# Designing a nanobody against isoquinoline 1-oxidoreductase

Our target is isoquinoline 1-oxidoreductase subunit alpha from Brevundimonas diminuta.

Target sequence: MIEFILNGQPVRVTEVPEDAPLLWVVREHLKLSGTKFGCGLGLCGACTVHINGEAARSCITPLSVVARQSVTTIEGLDPQHAHPLQRAWIAEQVPQCGYCQSGQIMQAAALLKKVPKPSDAQIVEAMDGNLCRCGTYQRIKIAIHRAAKEAA

Starting nanobody, numbered sequentially along the chain: QVQLQESGGGLVQPGGSLRLSCAASGFTLYEYDMYWVRQAPEKGLEWVSTIPEGIDISYYKDSVKGRFTVSRDNAKNTLYLQMNSLKPEDAAQYYCARLMYDEELEEYRLYRGQGTQVTVSS

Predicted structure:
């Protein structure tokens, strides 16, 4: 039996494969499927969540590793869906097929928590692991700068 | 009442093929992440493949990639696992599965059917 906090609520998991990833519970919990599978190998970033405030790939993180820790998904980032990054993605019309967006926003939120006014180089380094086949990093950089300015 | 019923297992020689079926009732397969898992003697439950809700992209354990294909027939509410180039290491009880919240125990559990046996012998 594994127990952890998901979006502020305790959850328990039993009788799953030994290496069952965190992603399975995240997507099933209250049907919050905003976190996507992506590549399933931790390479593309579509499955990005926060574990104790740090960005992590839920598709490769075993449930045993998150025992007694706090996990936050895109749904828990802002219950009103009005986080500065969520608004900035809309305002800058970041080109998305809808699949990559939650992982990108979660990665950017972790960056802005540590670096409130990131440089372009810091944004590129942080976002390099969140693949997007539909858009460009140019609009993503602009959106992150916009969100950082609004949060200040 | 959620029910899953696996079928299509049997005895095959190495290199052979089988197609497993999983009939679902009590819910719409397309609306949930669905898994194939297996259990061999003396081993724990092992993940084999995933087909996420709402999309036709599927994911596989490395050891079966290229040999196994999961698919879904939404009209029949049935999940399939096409297994080609079977190896002795693939012998196991195969289950289709869905993660579900048990409100009485207040926990998530992997819900599966009774399974179907796959035996690979020379």
């Amino acid at each position: 039996m594994i127990e952890f906090i998901l979006n502020g609520q305790p959850v328990r998991v039993t009788e799953v494969p030994e290496d069952a990833p965190l992603l399975w519970v995240v997507r099933e919990h209250l049907k919050l499927s905003g976190t996507k599978f992506g590549c399933g190998l931790g390479l593309c970033g579509a499955c990005t969540v926060h574990i104790n405030g740090e960005a992590a790939r839920s598709c490769i993180t075993p449930l045993s590793v998150v025992a007694r820790q706090s996990v936050t998904t895109i749904e828990g980032l802002d219950p009103q869906h009005a986080h500065p990054l969520q608004r900035a993605w809309i305002a800058e019309q970041v080109p998305q097929c809808g699949y990559c967006q939650s992982g990108q926003i979660m990665q950017a939120a972790a960056l802005l928590k540590k670096v409130p006014k990131p440089s372009d180089a810091q944004i590129v380094e942080a976002m390099d692991g969140n693949l997007c086949r539909c858009g460009t990093y140019q609009r993503i950089k602009i959106a992150i700068h916009r969100a950082a300015k609004e949060a200040a | 009442q959620v029910q899953l019923q696996e079928s299509g297992g049997g005895l095959v020689q190495p290199g052979g093929s089988l197609r497993l079926s999983c009939a679902a009732s009590g819910f719409t397969l397309y609306e949930y992440d669905m898994y194939w898992v297996r259990q061999a003697p003396e081993k724990g439950l092992e993940w084999v493949s995933t087909i996420p809700e709402g999309i036709d992209i599927s994911y596989y354990k490395d050891s079966v990639k290229g040999r196994f294909t999961v698919s879904r027939d939404n009209a029949k509410n049935t999940l399939y696992l096409q297994m080609n180039s079977l190896k002795p290491e693939d012998a196991a009880q195969y289950y289709c599965a869905r993660l579900m919240y048990d409100e009485e125990l207040e926990e998530y559990r992997l819900y599966r059917g009774q399974g179907t046996q796959v035996t690979v012998s020379s």

Every structure and outcome here is computed rather than measured, by predicting the complex and assessing its interface.

## 1. Position 107

We begin in the binder's CDR3 loop with valine in place of Glu107, which touches target Arg12 and hydrogen-bonds to Thr14.

Predicted affinity rises slightly, and this becomes the parent sequence. Valine gives up the hydrogen bond but adds target Met1 and Val13, so its branched side chain may suit this strand.

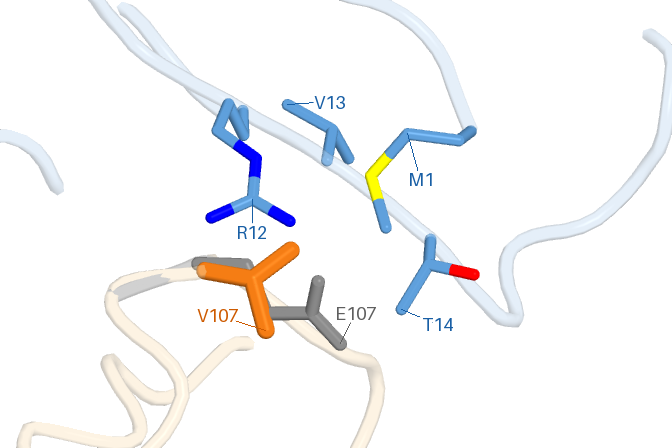
Valine (orange) in place of Glu107 (gray), with target Met1, Arg12, Val13 and Thr14 in blue. In every panel, a dashed line is a polar contact in that particular model; only those that persist from model to model count as bonds in the text.

## 2. Positions 31, 52 and 53

Next come aspartate in place of Glu31, glutamate in place of Pro52 and aspartate in place of Glu53. Both original glutamates engage target Lys31, and the proline rests against target Phe37.

The variant ranks far lower and is dropped. It cannot be placed reliably on the target, so no contacts explain why.

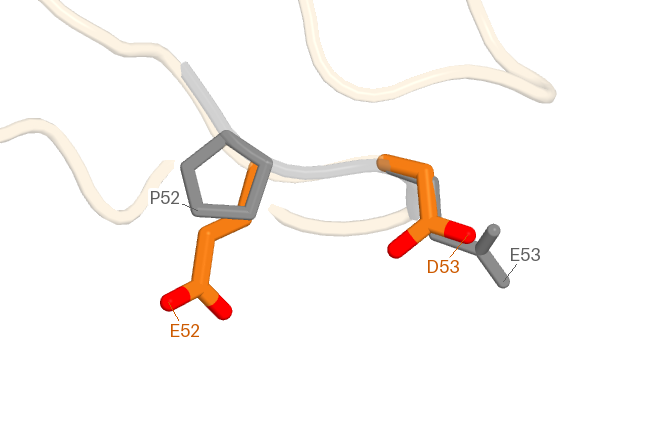
Aspartate in place of Glu53 and glutamate in place of Pro52, with the parent overlaid on the new pose.

## 3. Position 107

Now we try glutamine in place of Val107, which touches target Met1 and Arg12 through Thr14.

The ranking hardly moves, and valine stays. Glutamine reaches only target Arg12 and Thr14, suggesting that valine's extra contacts matter little and that removing glutamate's charge may have been what helped.

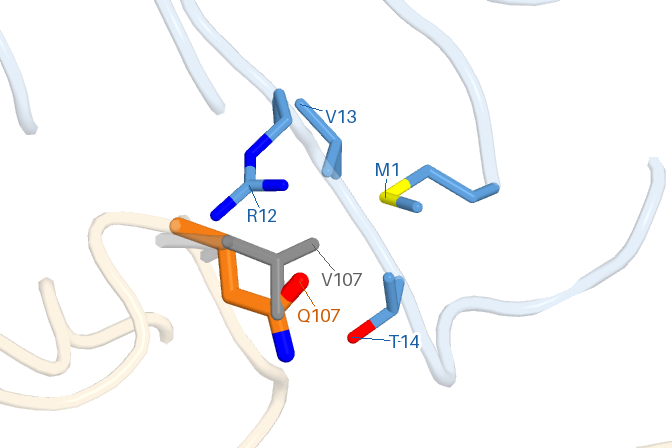
Glutamine in place of Val107, beside target Met1 and Arg12 through Thr14.

## 4. Positions 31, 53 and 105

Here we have aspartate in place of both Glu31 and Glu53, plus histidine in place of Leu105. The glutamates meet target Lys31, while the leucine's backbone hydrogen-bonds to target Arg12.

This variant slightly outperforms the parent sequence in silico and replaces it. Positions 31 and 105 keep their backbone bonds, and Asp53 forms salt bridges with target Arg27 and Lys31. The added bridge may help, though no mutation is isolated.

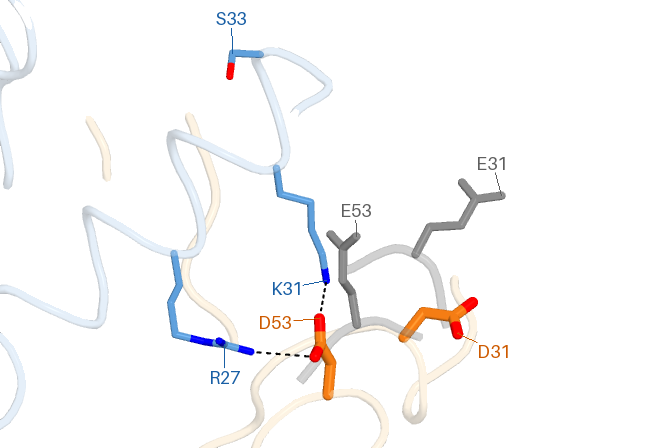
Aspartates in place of Glu53 and Glu31, near target Arg27, Lys31 and Ser33.

## 5. Position 52

Consider glutamate in place of Pro52, which now just grazes target Arg27.

Predicted affinity holds level, so proline remains. Glutamate gains a salt bridge to target Arg27 and a hydrogen bond to the Cys44 backbone, perhaps offset by the cost of shedding water. Notice that only His105 separates this sequence from variant 2, and the contacts don't explain their different outcomes.

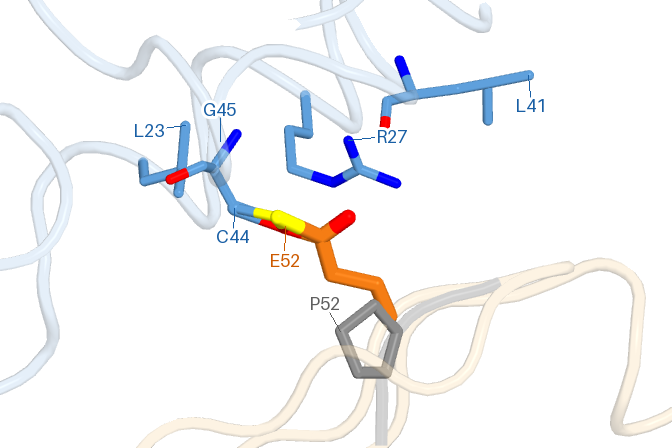
Glutamate in place of Pro52, near target Leu23, Arg27 and Cys44.

## 6. Position 55

Farther along CDR2, we put threonine in place of Ile55, which has no lasting target contact.

The two rank about equally, and the parent sequence stands. Threonine hydrogen-bonds to the backbone of target Gly40, possibly just replacing a bond to water.

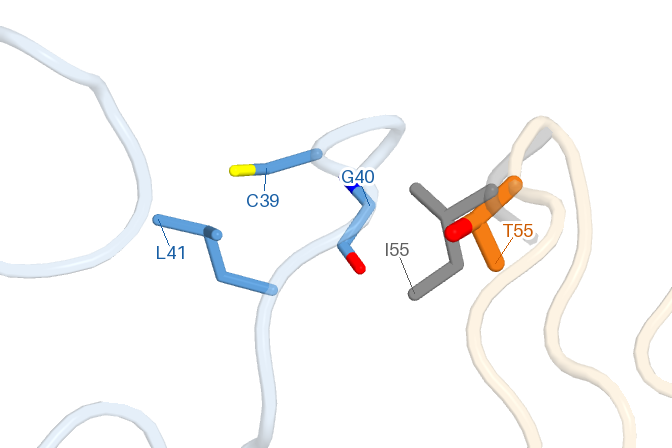
Threonine in place of Ile55, beside target Cys39, Gly40 and Leu41.

## 7. Positions 32, 52 and 55

This variant combines alanine in place of Tyr32, methionine in place of Pro52 and threonine in place of Ile55. The tyrosine leans on target Lys31, the proline grazes target Arg27, and the isoleucine has no steady partner.

It is superior by the score, and all three mutations carry forward. Met52 lies against target Arg27, Ala32 only brushes target Lys31, and Thr55 makes no steady contact. Methionine may fit along arginine's hydrocarbon stretch, but the credit belongs to the set.

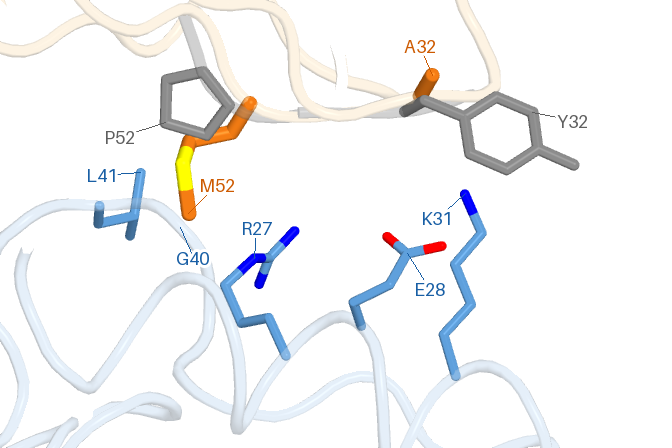
Methionine in place of Pro52 and alanine in place of Tyr32, near target Arg27, Glu28 and Lys31.

## 8. Positions 52, 54 and 107

Now take lysine in place of Met52, histidine in place of Gly54 and glutamate in place of Val107. The methionine touches target Arg27, the glycine has no steady partner, and the valine lies along the target strand.

Predicted affinity falls sharply, and we keep the parent sequence. No trustworthy binding arrangement emerges. Lysine might repel target Arg27, or the loop might need glycine's flexibility, but we cannot separate these effects.

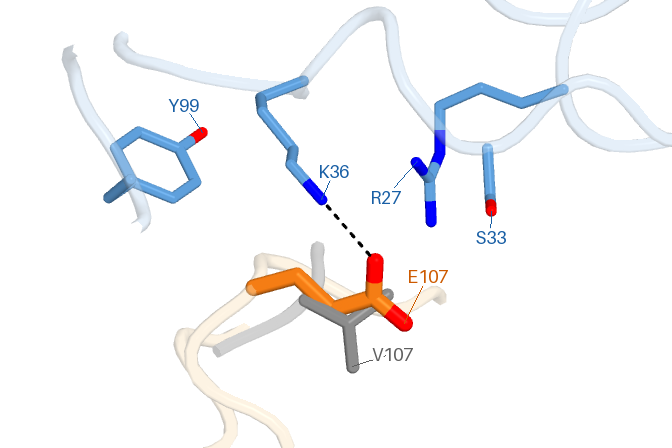
Glutamate in place of Val107, with the parent overlaid on the new pose near target Arg27, Ser33, Lys36 and Tyr99.

## 9. Position 99

What about methionine in place of Leu99, which sits against target Trp24 and Val25?

It performs about the same in silico, so leucine stays. Methionine keeps target Trp24 and trades Val25 for Val16 and Glu28, apparently an even exchange.

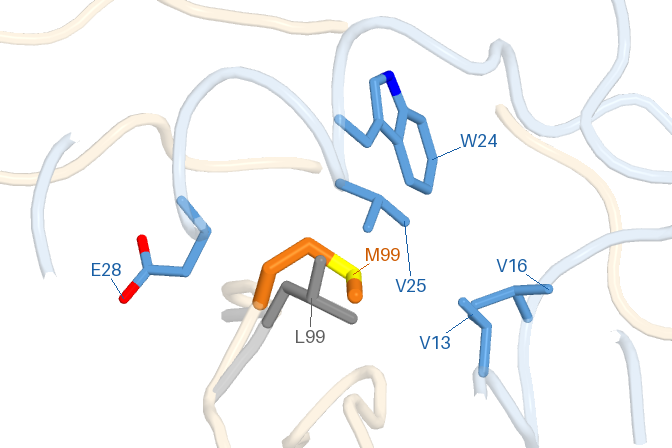
Methionine in place of Leu99, among target Val16, Trp24, Val25 and Glu28.

## 10. Positions 33, 35 and 107

We turn to tryptophan in place of Asp33, leucine in place of Tyr35 and tryptophan in place of Val107. The originals respectively form a salt bridge with target Arg27, touch target Trp24 and line the target strand.

The variant is far inferior by the score and is set aside. Its placement is uncertain; losing the charge pair while adding two bulky rings is one possible cause.

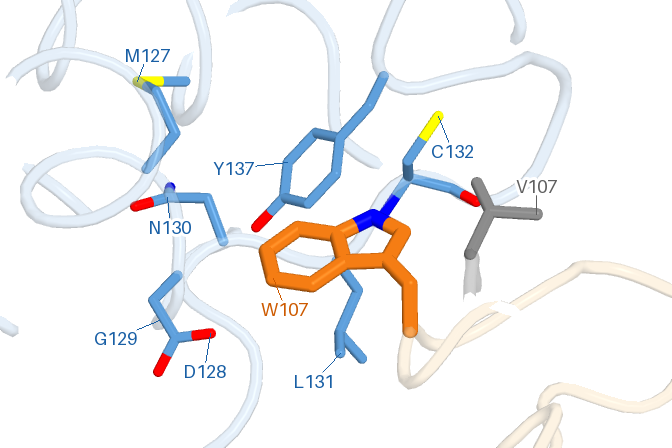
Tryptophan in place of Val107, with the parent overlaid on the new pose near target Met127 through Cys132.

## 11. Positions 53, 100 and 108

Next are tyrosine in place of Asp53, lysine in place of Met100 and histidine in place of Tyr108. The aspartate pairs with target Arg27, Lys31 and Lys36, and the methionine skims target Glu28. Tyr108 nestles among target Val11, Val13, Val25, Glu28 and Leu32, hydrogen-bonding to His29.

This variant underperforms by a wide margin in silico and is discarded. Tyr53 loses the salt bridges, while Lys100 stays peripheral. His108 retains its backbone bonds but otherwise touches only target Val13 and Glu28. Lost charge pairing, lost packing or both could be responsible.

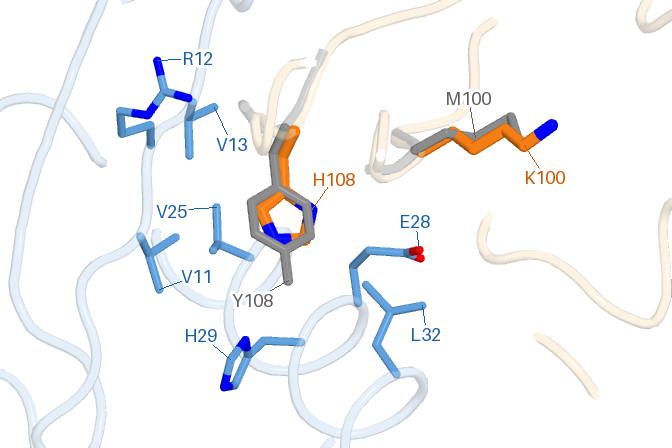
Histidine in place of Tyr108 and lysine in place of Met100, near target Val13, Glu28, His29 and Leu32.

## 12. Position 57

Here is methionine in place of Ile57, which rests on target Gly40 and Leu41.

Predicted affinity is essentially unchanged, and isoleucine remains. Methionine touches the same pair, suggesting that either hydrophobic side chain serves.

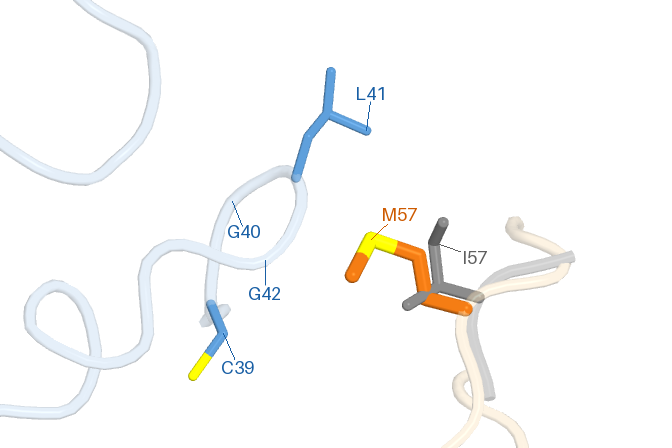
Methionine in place of Ile57, beside target Cys39 through Gly42.

## 13. Position 105

Now comes aspartate in place of His105, whose backbone hydrogen-bonds to target Arg12.

The variant ranks alongside the parent sequence, which we retain. The bond persists, probably because it depends little on the side chain.

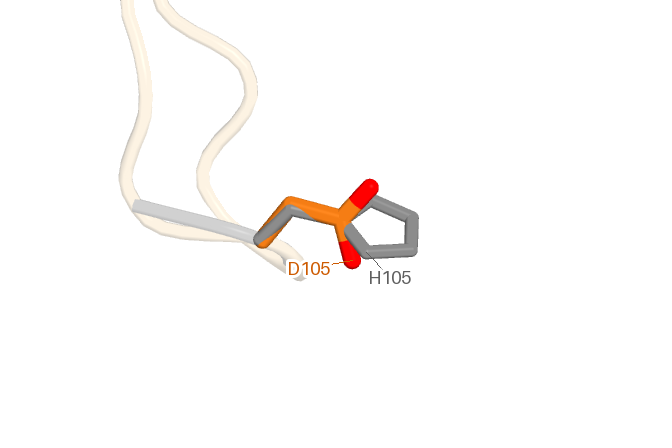
Aspartate in place of the binder's His105.

## 14. Positions 52, 108 and 109

Take tryptophan in place of both Met52 and Tyr108, with tyrosine in place of Arg109. Met52 touches target Arg27, Tyr108 spans the target's strand and helix, and Arg109 forms a salt bridge with target Glu15.

The result is roughly a tie in silico, leaving the parent sequence in place. Trp52 adds target Leu23, Trp108 preserves the backbone bonds and the bond to target His29, and Tyr109 loses the salt bridge. Gains and losses may cancel.

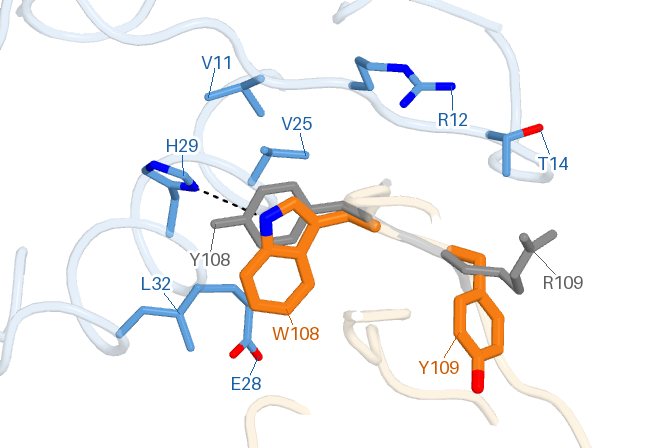
Tryptophan in place of Tyr108 and tyrosine in place of Arg109, near target Arg12, Thr14 and His29.

## What this target wants

The best design is variant 7: QVQLQESGGGLVQPGGSLRLSCAASGFTLYDADMYWVRQAPEKGLEWVSTIMDGTDISYYKDSVKGRFTVSRDNAKNTLYLQMNSLKPEDAAQYYCARLMYDEEHEVYRLYRGQGTQVTVSS

It carries Asp31, Ala32, Met52, Asp53, Thr55, His105 and Val107, and ranks far higher than the start, with moderate confidence in its predicted interface.

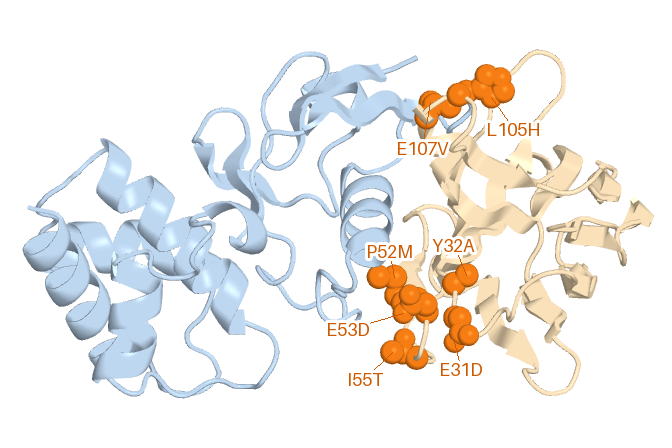
The final complex, with the target pale blue, the binder pale orange and mutated side chains as orange spheres.

The predictions favor a CDR3 backbone that hydrogen-bonds to target Arg12 and Thr14, with an uncharged residue at binder position 107 and a large aromatic at 108 reaching target His29. They also favor aspartates at binder positions 33 and 53, facing the basic patch around target Arg27, with methionine a reasonable neighbor at 52.

Binder Tyr35, Trp47, Leu99 and Leu110 provide hydrophobic cover for target Trp24, while binder Ile57 and Tyr59 meet the loop around target Leu41. Methionine is tolerated at binder positions 57 and 99.

The warnings all come from combined mutations, so they are tentative: avoid aromatics in place of those aspartates, positive charge at 52 and a smaller ring at 108. An extra hydrogen bond or salt bridge alone need not raise predicted affinity.